User: The target is the MepB protein from Leuconostoc.

Target sequence: MKSLKIINRVETNVLGMSVSGVTLEVQNSEYEGMTLQLGDHLVRARLAKKTPTKQGYFVVCWEKNCQNKNQPFTVENSPERLLVNITDGEQSGQFVFSKSILVRKSILSHDDVVGKMAFRVYPSWESNLNQTAKKTQDWQMPYFIDCSQSVLDKNKIAKLF

Starting minibinder sequence: SKPVKDMTPAERKARLAELRIRFPLMKQSLPDAKAMVALLTAALAAGKGSDDDQDALDALKIALEFEIVALKPQIPEAKAEIAELEAQ

The two are predicted to dock like this:
């Protein structure tokens, strides 16, 4: 799995975190959807897909309810981290989103606010973005690890956990 | 996945039971995704809400369009596999 290669390079090799308890999400196999234990942290992971005909990537963050309908995840039932992995030719990276930023951006359902079932991500290699995409990239960059580089910033990665 | 001819009788029984649950859900999911894409297309054309609201609706529409493309071949493939398993 592409996601486990990136997790191994970042969380395992840089931070020494153990990987255990990998649970695959059958409905989200196209997005390598899973939950897993990284050291002391329960996380959810997604593989982003390239947006057709547009810059950036999209992330699916939905589950099936008891009526077989997609719904957004809730803050109450979500892990403390969402890892969004990207591989695109020679470029690769990982976003490590906290639960708090996902709530602040209303990606997770909270209180009476309905969350999002999908959203866009813009890694550091995306340039010449329109105004909306640039604002999105700007709030996402503190959470981004560019894995295309030979040396990764251990201090930044550690602060995300 | 293993070809049907290479499965044991126990494996074939388990696979058929799995597909009999999944196939009707796949058949439901395709028109549901198409209906949602139509609703999102109309909502995006109406231009209501913030830029962030519109971006989230567009991301959802793209995700559902991707699901439609994936489901279209998967539904007849599942139907054919069920038929092959039932013939064993």
């Amino acid at each position: 799995m592409k996601s486990l290669k990136i997790i191994n390079r970042v969380e395992t090799n840089v931070l020494g975190m153990s990987v255990s308890g990998v649970t695959l999400e059958v409905q989200n196999s196209e997005y390598e959807g899973m939950t897993l234990q990284l050291g002391d942290h329960l996380v959810r992971a997604r593989l982003a897909k390239k947006t057709p005909t547009k810059q950036g990537y999209f992330v699916v963050c939905w589950e099936k309810n008891c009526q077989n309908k997609n719904q957004p995840f809730t803050v109450e039932n979500s892990p403390e981290r969402l890892l969004v992995n990207i591989t695109d030719g020679e470029q690769s990276g990982q976003f490590v989103f906290s639960k708090s930023i996902l709530v602040r951006k209303s990606i997770l359902s909270h209180d009476d606010v309905v969350g999002k079932m999908a959203f866009r991500v813009y890694p550091s290699w995306e340039s010449n973005l329109n105004q909306t995409a640039k604002k999105t990239q700007d709030w996402q960059m503190p959470y981004f690890i560019d894995c295309s580089q030979s040396v990764l910033d251990k201090n930044k990665i550690a602060k995300l956990f | 996945s293993k070809p049907v001819k290479d499965m044991t009788p126990a494996e074939r029984k388990a696979r058929l039971a799995e597909l009999r649950i999944r196939f009707p859900l796949m058949k439901q999911s395709l028109p549901d995704a198409k209906a949602m894409v139509a609703l999102l297309t109309a909502a995006l054309a109406a231009g209501k809400g913030s830029d962030d609201d519109q971006d989230a609706l567009d991301a959802l529409k793209i995700a559902l369009e991707f699901e439609i493309v994936a489901l279209k071949p998967q539904i007849p493939e599942a139907k054919a596999e069920i038929a092959e398993l039932e013939a064993q």

All structures here are computed, so every effect on binding is a prediction rather than a measurement.

Is the mutant with A to M at position 59 predicted to retain less affinity than the starting binder, our baseline?

Advisor: Yes, it retains less. A59, on the binder's second helix, rests against target A118 and F119. Methionine keeps A118 but trades F119 for T51 and R120, while binder Q28 loses its hydrogen bond to target N68. Binder E67 gains polar contacts, but the long side chain seems to disturb the overall fit.

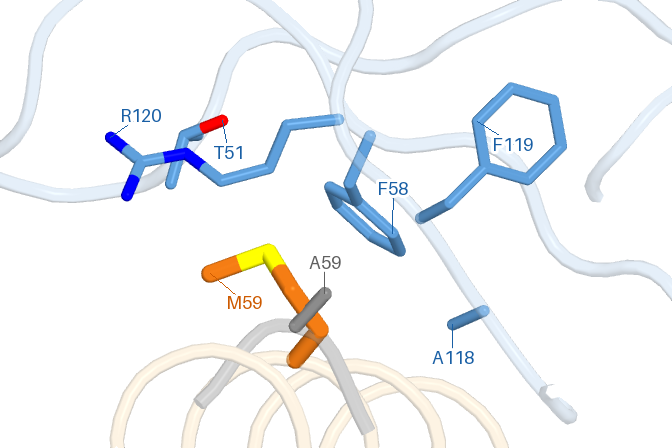
A to M at position 59, with the old side chain gray, the new one orange, and target T51, A118, F119 and R120 blue. In every panel, a dashed line is a polar contact in that particular model; the discussion ignores those that don't recur across predictions.

User: True or false: relative to the baseline, D to F at position 55 is expected to favor binding.

Advisor: False; it is expected to disfavor binding heavily. Binder D55 only grazes target R120, Y122, T132 and T136, yet with phenylalanine the binder cannot be placed reliably. A bulky, uncharged ring probably suits this polar patch poorly.

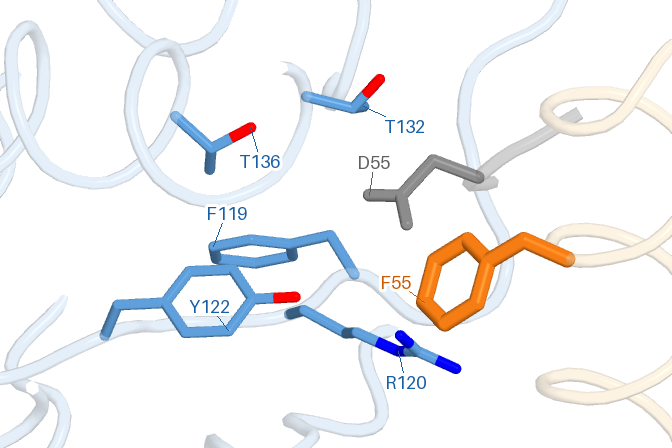
D to F at position 55, near target R120, Y122, T132 and T136.

User: Could L to E at position 60 cost the binder some of its predicted grip?

Advisor: Yes, the grip loosens greatly. Binder L60 lies against target W62 and M117, and the glutamate mutant has no dependable bound arrangement. The likely trouble is putting a charge where a greasy side chain covers an aromatic ring and a methionine.

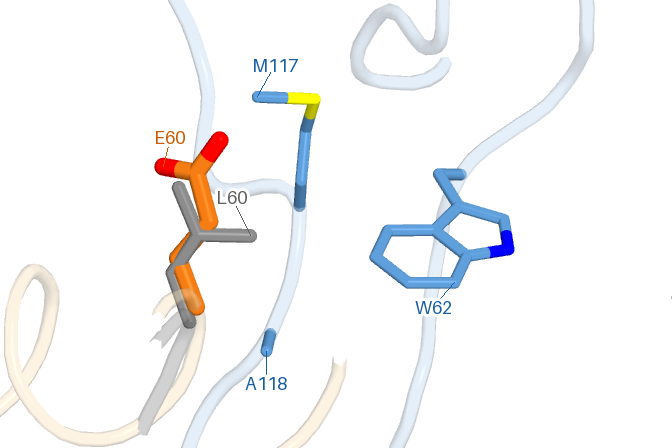
L to E at position 60, overlaid on the baseline pose beside target W62 and M117.

User: Does the mutant with D to Q at position 55 retain less modeled affinity than the baseline?

Advisor: Yes, it retains less. The binder adopts a different pose, in which glutamine just brushes target K54, R120 and Y122. Aspartate's contacts are also faint, but its negative charge near R120 may help, and both glutamine and phenylalanine give that up.

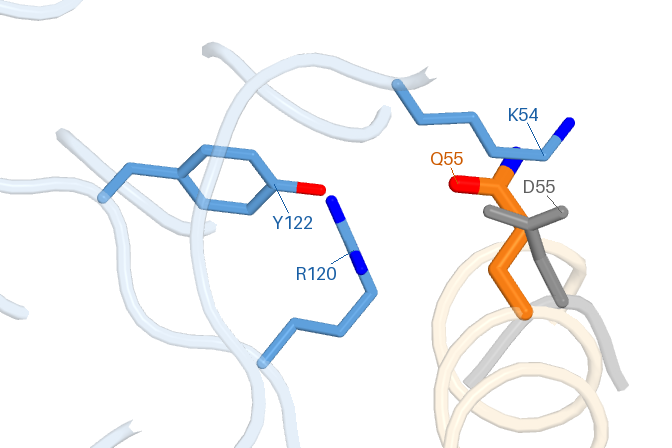
D to Q at position 55, with the baseline overlaid on the mutant's pose near target K54, R120 and Y122.

User: True or false: F to S at position 66 is predicted to favor binding over the baseline.

Advisor: False; it is predicted to disfavor binding. Binder F66 presses against target K49 and F58, whereas serine only skims E30, Y31 and F58. A small hydroxyl side chain presumably cannot replace the ring's broad nonpolar surface.

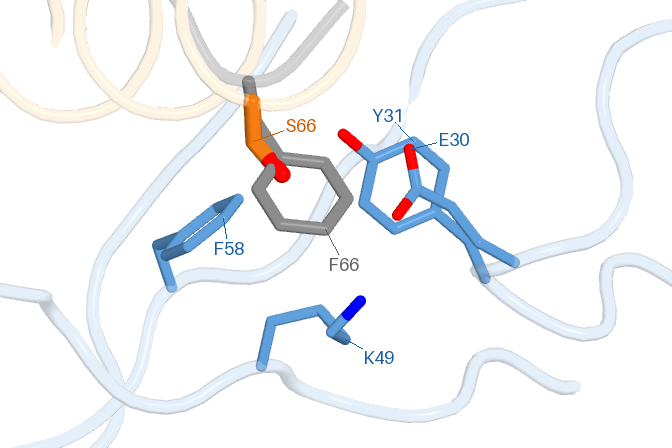
F to S at position 66, facing target E30, Y31, K49 and F58.

User: Could E to D at position 67 cost the binder some of its computed grip?

Advisor: Yes, the grip loosens. Binder E67 lightly touches target W62, K64 and N70. With aspartate the binder sits differently, forming a salt bridge to target K49 but also approaching the like charge of E30. Since the edit preserves charge, side-chain reach appears to matter.

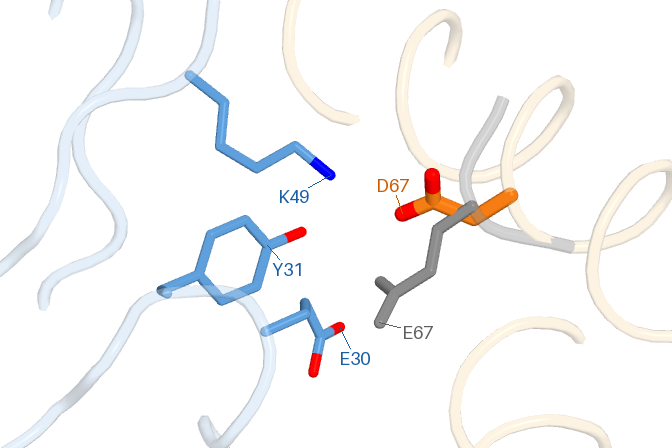
E to D at position 67, with the baseline overlaid on the mutant's pose near target E30, Y31 and K49.

User: With A to S at position 59 and I to Q at position 62, does the mutant retain less predicted affinity than the baseline?

Advisor: No, it retains about the same. In an altered pose, serine exchanges alanine's contacts with target A118 and F119 for hydrogen bonds to T51 and R120 and contact with F58. Binder I62 leans on that same F58, but glutamine finds no lasting partner. Gains and losses may cancel, and neither edit is kept.

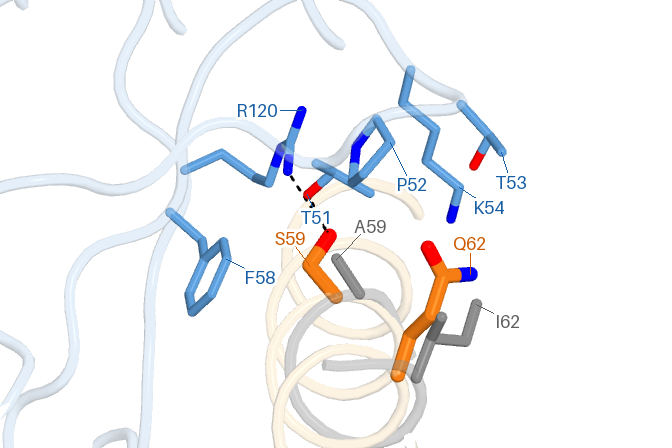
A to S at position 59 and I to Q at position 62, with the baseline overlaid on the mutant's pose near target T51, F58 and R120.

User: True or false: relative to the baseline, F to Y at position 66 would favor modeled binding.

Advisor: False; it would be essentially unaffected. Tyrosine keeps the contacts with target K49 and F58 and adds Y31 without evident benefit. Together with the serine mutant, this suggests that the ring is the useful part. The baseline keeps F66.

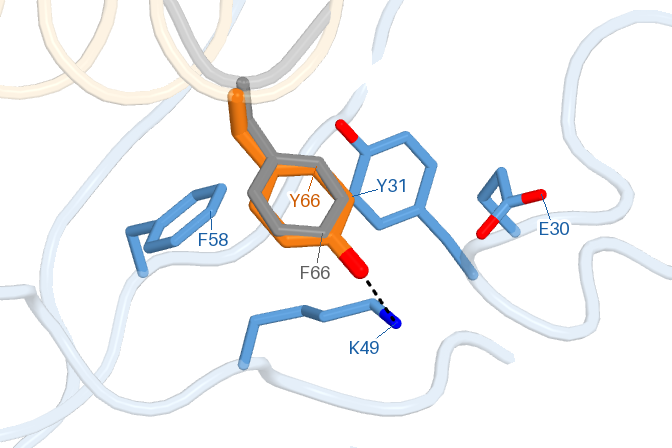
F to Y at position 66, beside target Y31, K49 and F58.

User: Could D to Q at position 58, together with L to G at position 64, cost some predicted grip?

Advisor: Yes, the grip loosens sharply, and no trustworthy pose emerges. In the baseline, binder D58 forms salt bridges with target K54 and R120, and binder L64 rests on target W62. Glutamine removes the charge, while glycine removes a side chain and may destabilize the helix. Either edit or both could be responsible.

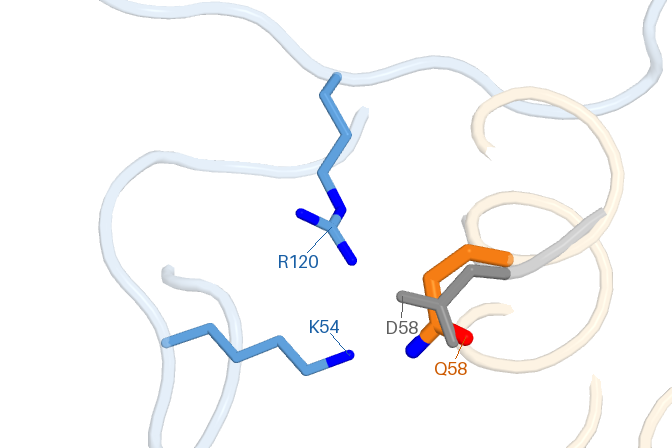
D to Q at position 58, overlaid on the baseline pose beside target K54 and R120.

User: Does the mutant with E to S at position 67 retain less computed affinity than the baseline?

Advisor: Yes, it retains less. Its placement is too uncertain to assign new contacts. Serine lacks glutamate's charge and its reach toward target W62, K64 and N70, so, as with aspartate, shortening this side chain seems to cost more than its light contacts suggest.

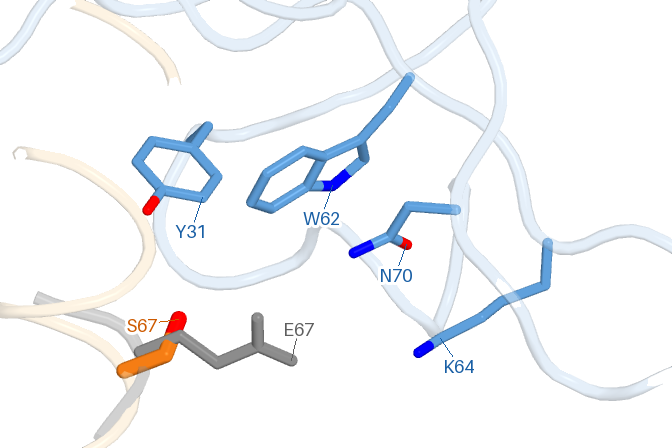
E to S at position 67, overlaid on the baseline pose near target W62, K64 and N70.

User: True or false: relative to the baseline, D to E at position 52 is expected to favor binding.

Advisor: True. Binder D52 has no consistent partner, while the longer glutamate hydrogen-bonds to target W139. Elsewhere, binder L25 and Q28 gain hydrogen bonds to target N68 and Q67 respectively, and binder E67 forms a salt bridge with target K64. The benefit may therefore be spread across the interface. This mutant becomes the baseline.

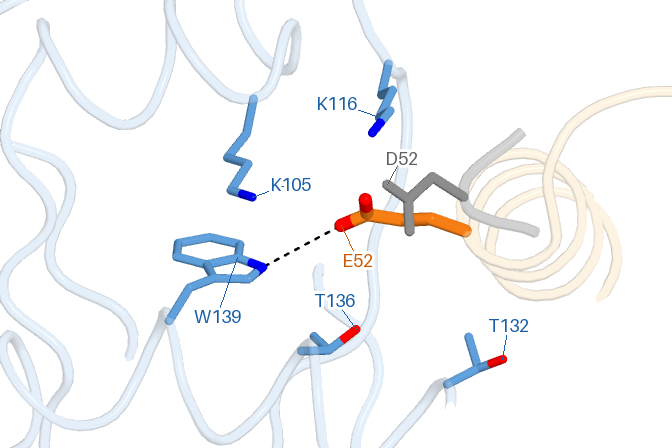
D to E at position 52, near target T132, T136 and W139.

User: Could A to V at position 59 cost the binder some of its modeled grip?

Advisor: No, the grip tightens greatly. Valine touches target A118, F119 and R120, just as alanine does in this baseline, but its compact branch probably fills the space more snugly, without methionine's length. Binder D55 now settles against target T132 and makes a salt bridge with R120, although binder D51 and E52 lose their hydrogen bonds to target T132 and W139. V59 joins E52 in the baseline.

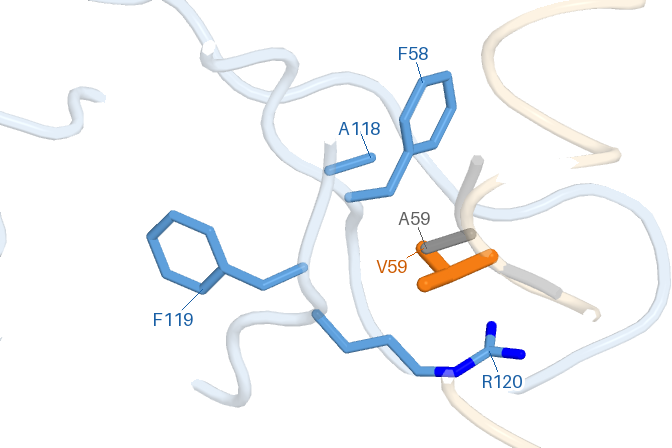
A to V at position 59, among target F58, A118, F119 and R120.

User: With D to N at position 55 and D to Y at position 58, is the mutant expected to retain less affinity than the baseline?

Advisor: Yes, far less. Both binder aspartates pair with target R120, and D58 also pairs with target K54. With both replaced, no reliable complex is predicted. Losing negative charge beside this positive patch is a plausible cause, though tyrosine's bulk may contribute and the edits cannot be separated here.

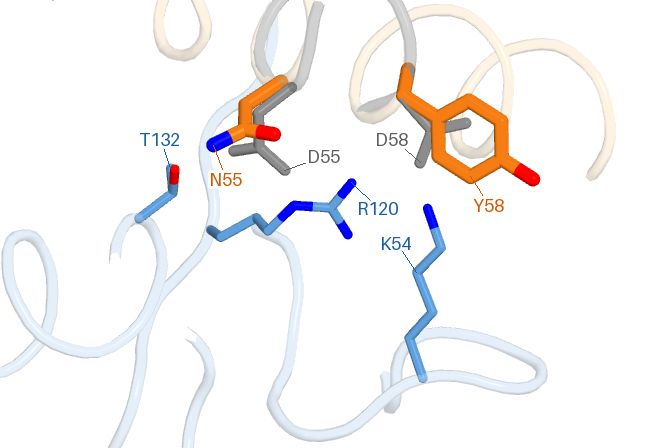
D to N at position 55 and D to Y at position 58, overlaid on the baseline pose near target K54, R120 and T132.

User: True or false: Q to E at position 28 is predicted to favor binding over the baseline.

Advisor: False; predicted binding is about the same. Q28, on the binder's first helix, lies against target N68 and hydrogen-bonds to it and to the backbone of Q67. Glutamate keeps only the hydrogen bond to N68. The contacts do not explain why the losses cost so little. The baseline keeps Q28.

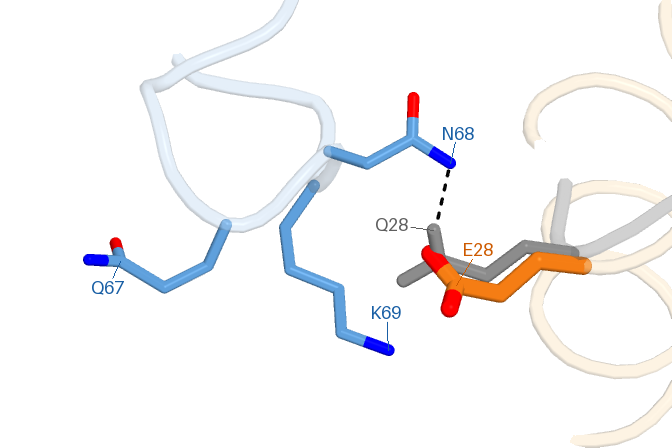
Q to E at position 28, beside target Q67, N68 and K69.

User: Could V to Q at position 59, along with F to I at position 66, cost some computed grip?

Advisor: Yes, the grip loosens severely. The pose changes, and glutamine leaves valine's site at target A118, F119 and R120 for the loop from T51 to K54, hydrogen-bonding to T53. Binder F66 touches target P52 and F58 in this baseline, but isoleucine keeps only P52. Lost nonpolar packing at either position could explain the drop.

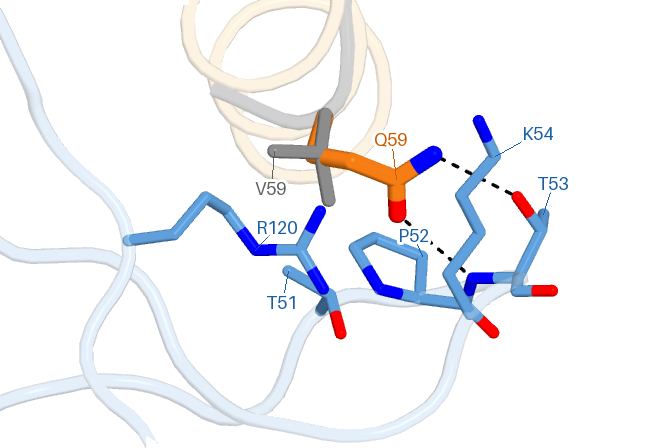
V to Q at position 59, with the baseline overlaid on the mutant's pose near target T51, P52, T53 and K54.

User: Does the mutant with L to Q at position 25 retain less predicted affinity than the baseline?

Advisor: No, it retains about the same. Both residues lie against target N68 and hydrogen-bond to it through their backbone, which may explain the tolerance for a polar side chain. Binder Q28 loses its contacts with target Q67 and N68, again at little apparent cost. The baseline keeps L25.

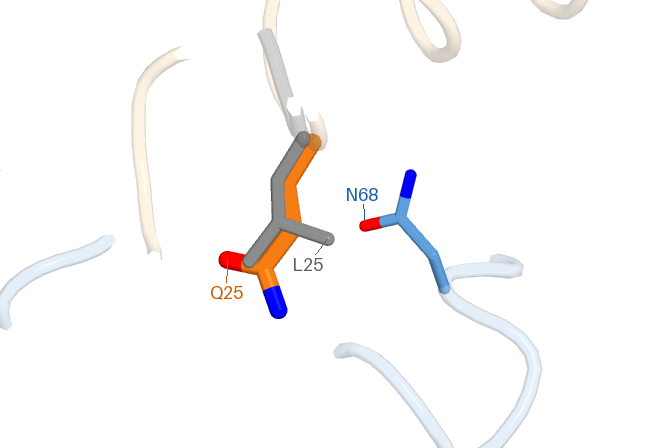
L to Q at position 25, next to target N68.

User: True or false: relative to the baseline, D to W at position 58 would favor modeled binding.

Advisor: False; it would strongly disfavor it. Tryptophan cannot reproduce aspartate's salt bridges to target K54 and R120, and the mutant has no well-defined placement. This single edit shows that position 58 is sensitive on its own, probably to lost charge, added bulk or both.

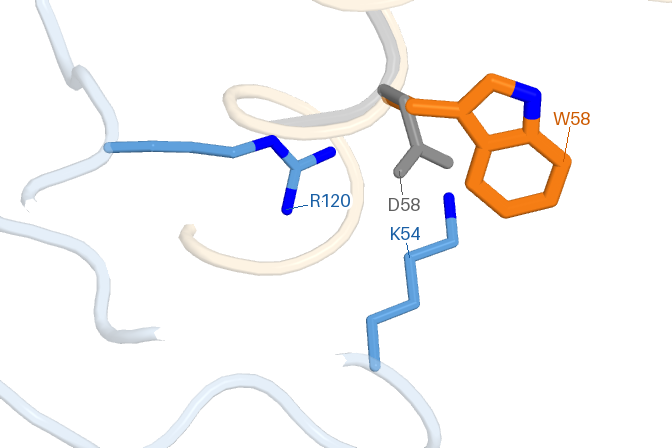
D to W at position 58, overlaid on the baseline pose beside target K54 and R120.

User: Could L to Y at position 64, together with P to R at position 73, cost some predicted grip?

Advisor: No, the grip tightens. Tyrosine preserves leucine's contact with target W62 and also reaches N70, touching it and forming a hydrogen bond. Binder P73 has no stable partner, whereas arginine makes a salt bridge with target E30. Elsewhere, binder F66 regains target K49, and binder Q28 loses its bond to target Q67. Both edits plausibly help, but neither is tested alone. Both enter the baseline.

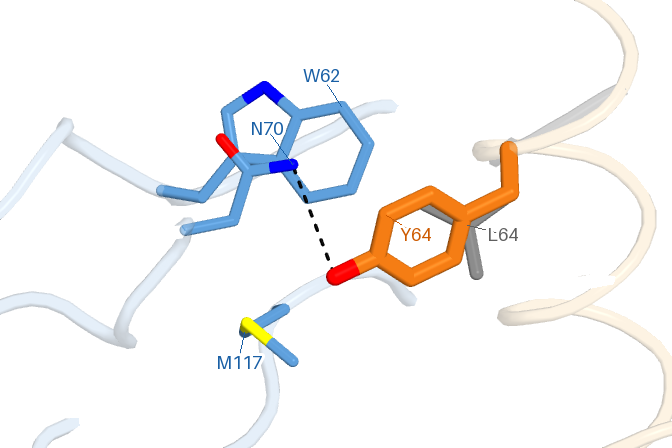
L to Y at position 64, near target W62, N70 and M117.

User: Which design comes out best overall?

Advisor: The latest baseline, which is predicted to bind far better than the start and has a confidently modeled interface. It carries D to E at position 52, A to V at position 59, L to Y at position 64 and P to R at position 73.

Final sequence: SKPVKDMTPAERKARLAELRIRFPLMKQSLPDAKAMVALLTAALAAGKGSDEDQDALDVLKIAYEFEIVALKRQIPEAKAEIAELEAQ

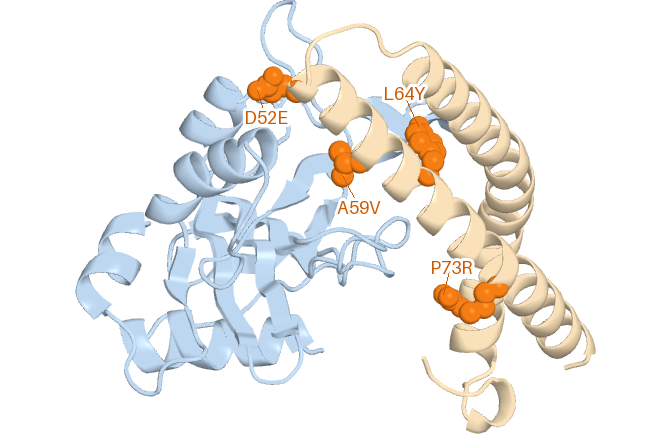
The whole final complex, with the target pale blue, the binder pale orange and the side chains that differ from the start as orange spheres.

User: What does this target want from a binder?

Advisor: The predictions favor a helix with a nonpolar center flanked by matching charges. In the center, they favor compact valine at binder position 59 against target F58 and A118 to R120, leucine at 60 against target M117, and an aromatic ring at 66 against target K49 and F58.

Around that center, they favor aspartates at 55 and 58 facing the target's K54 and R120 patch, and glutamates at 52 and 67, which reach target K135 and K64 in the final model. Tyrosine at 64, on target W62 and N70, and arginine at 73, opposite target E30, are favored as a pair. Binder positions 25 and 28, near target N68, tolerate the polar replacements tried.

The predictions argue against replacing the aspartates at 55 and 58 with neutral or bulky residues, putting methionine at 59 or a negative charge at 60, reducing the ring at 66 to a small polar group, and shortening the glutamate at 67.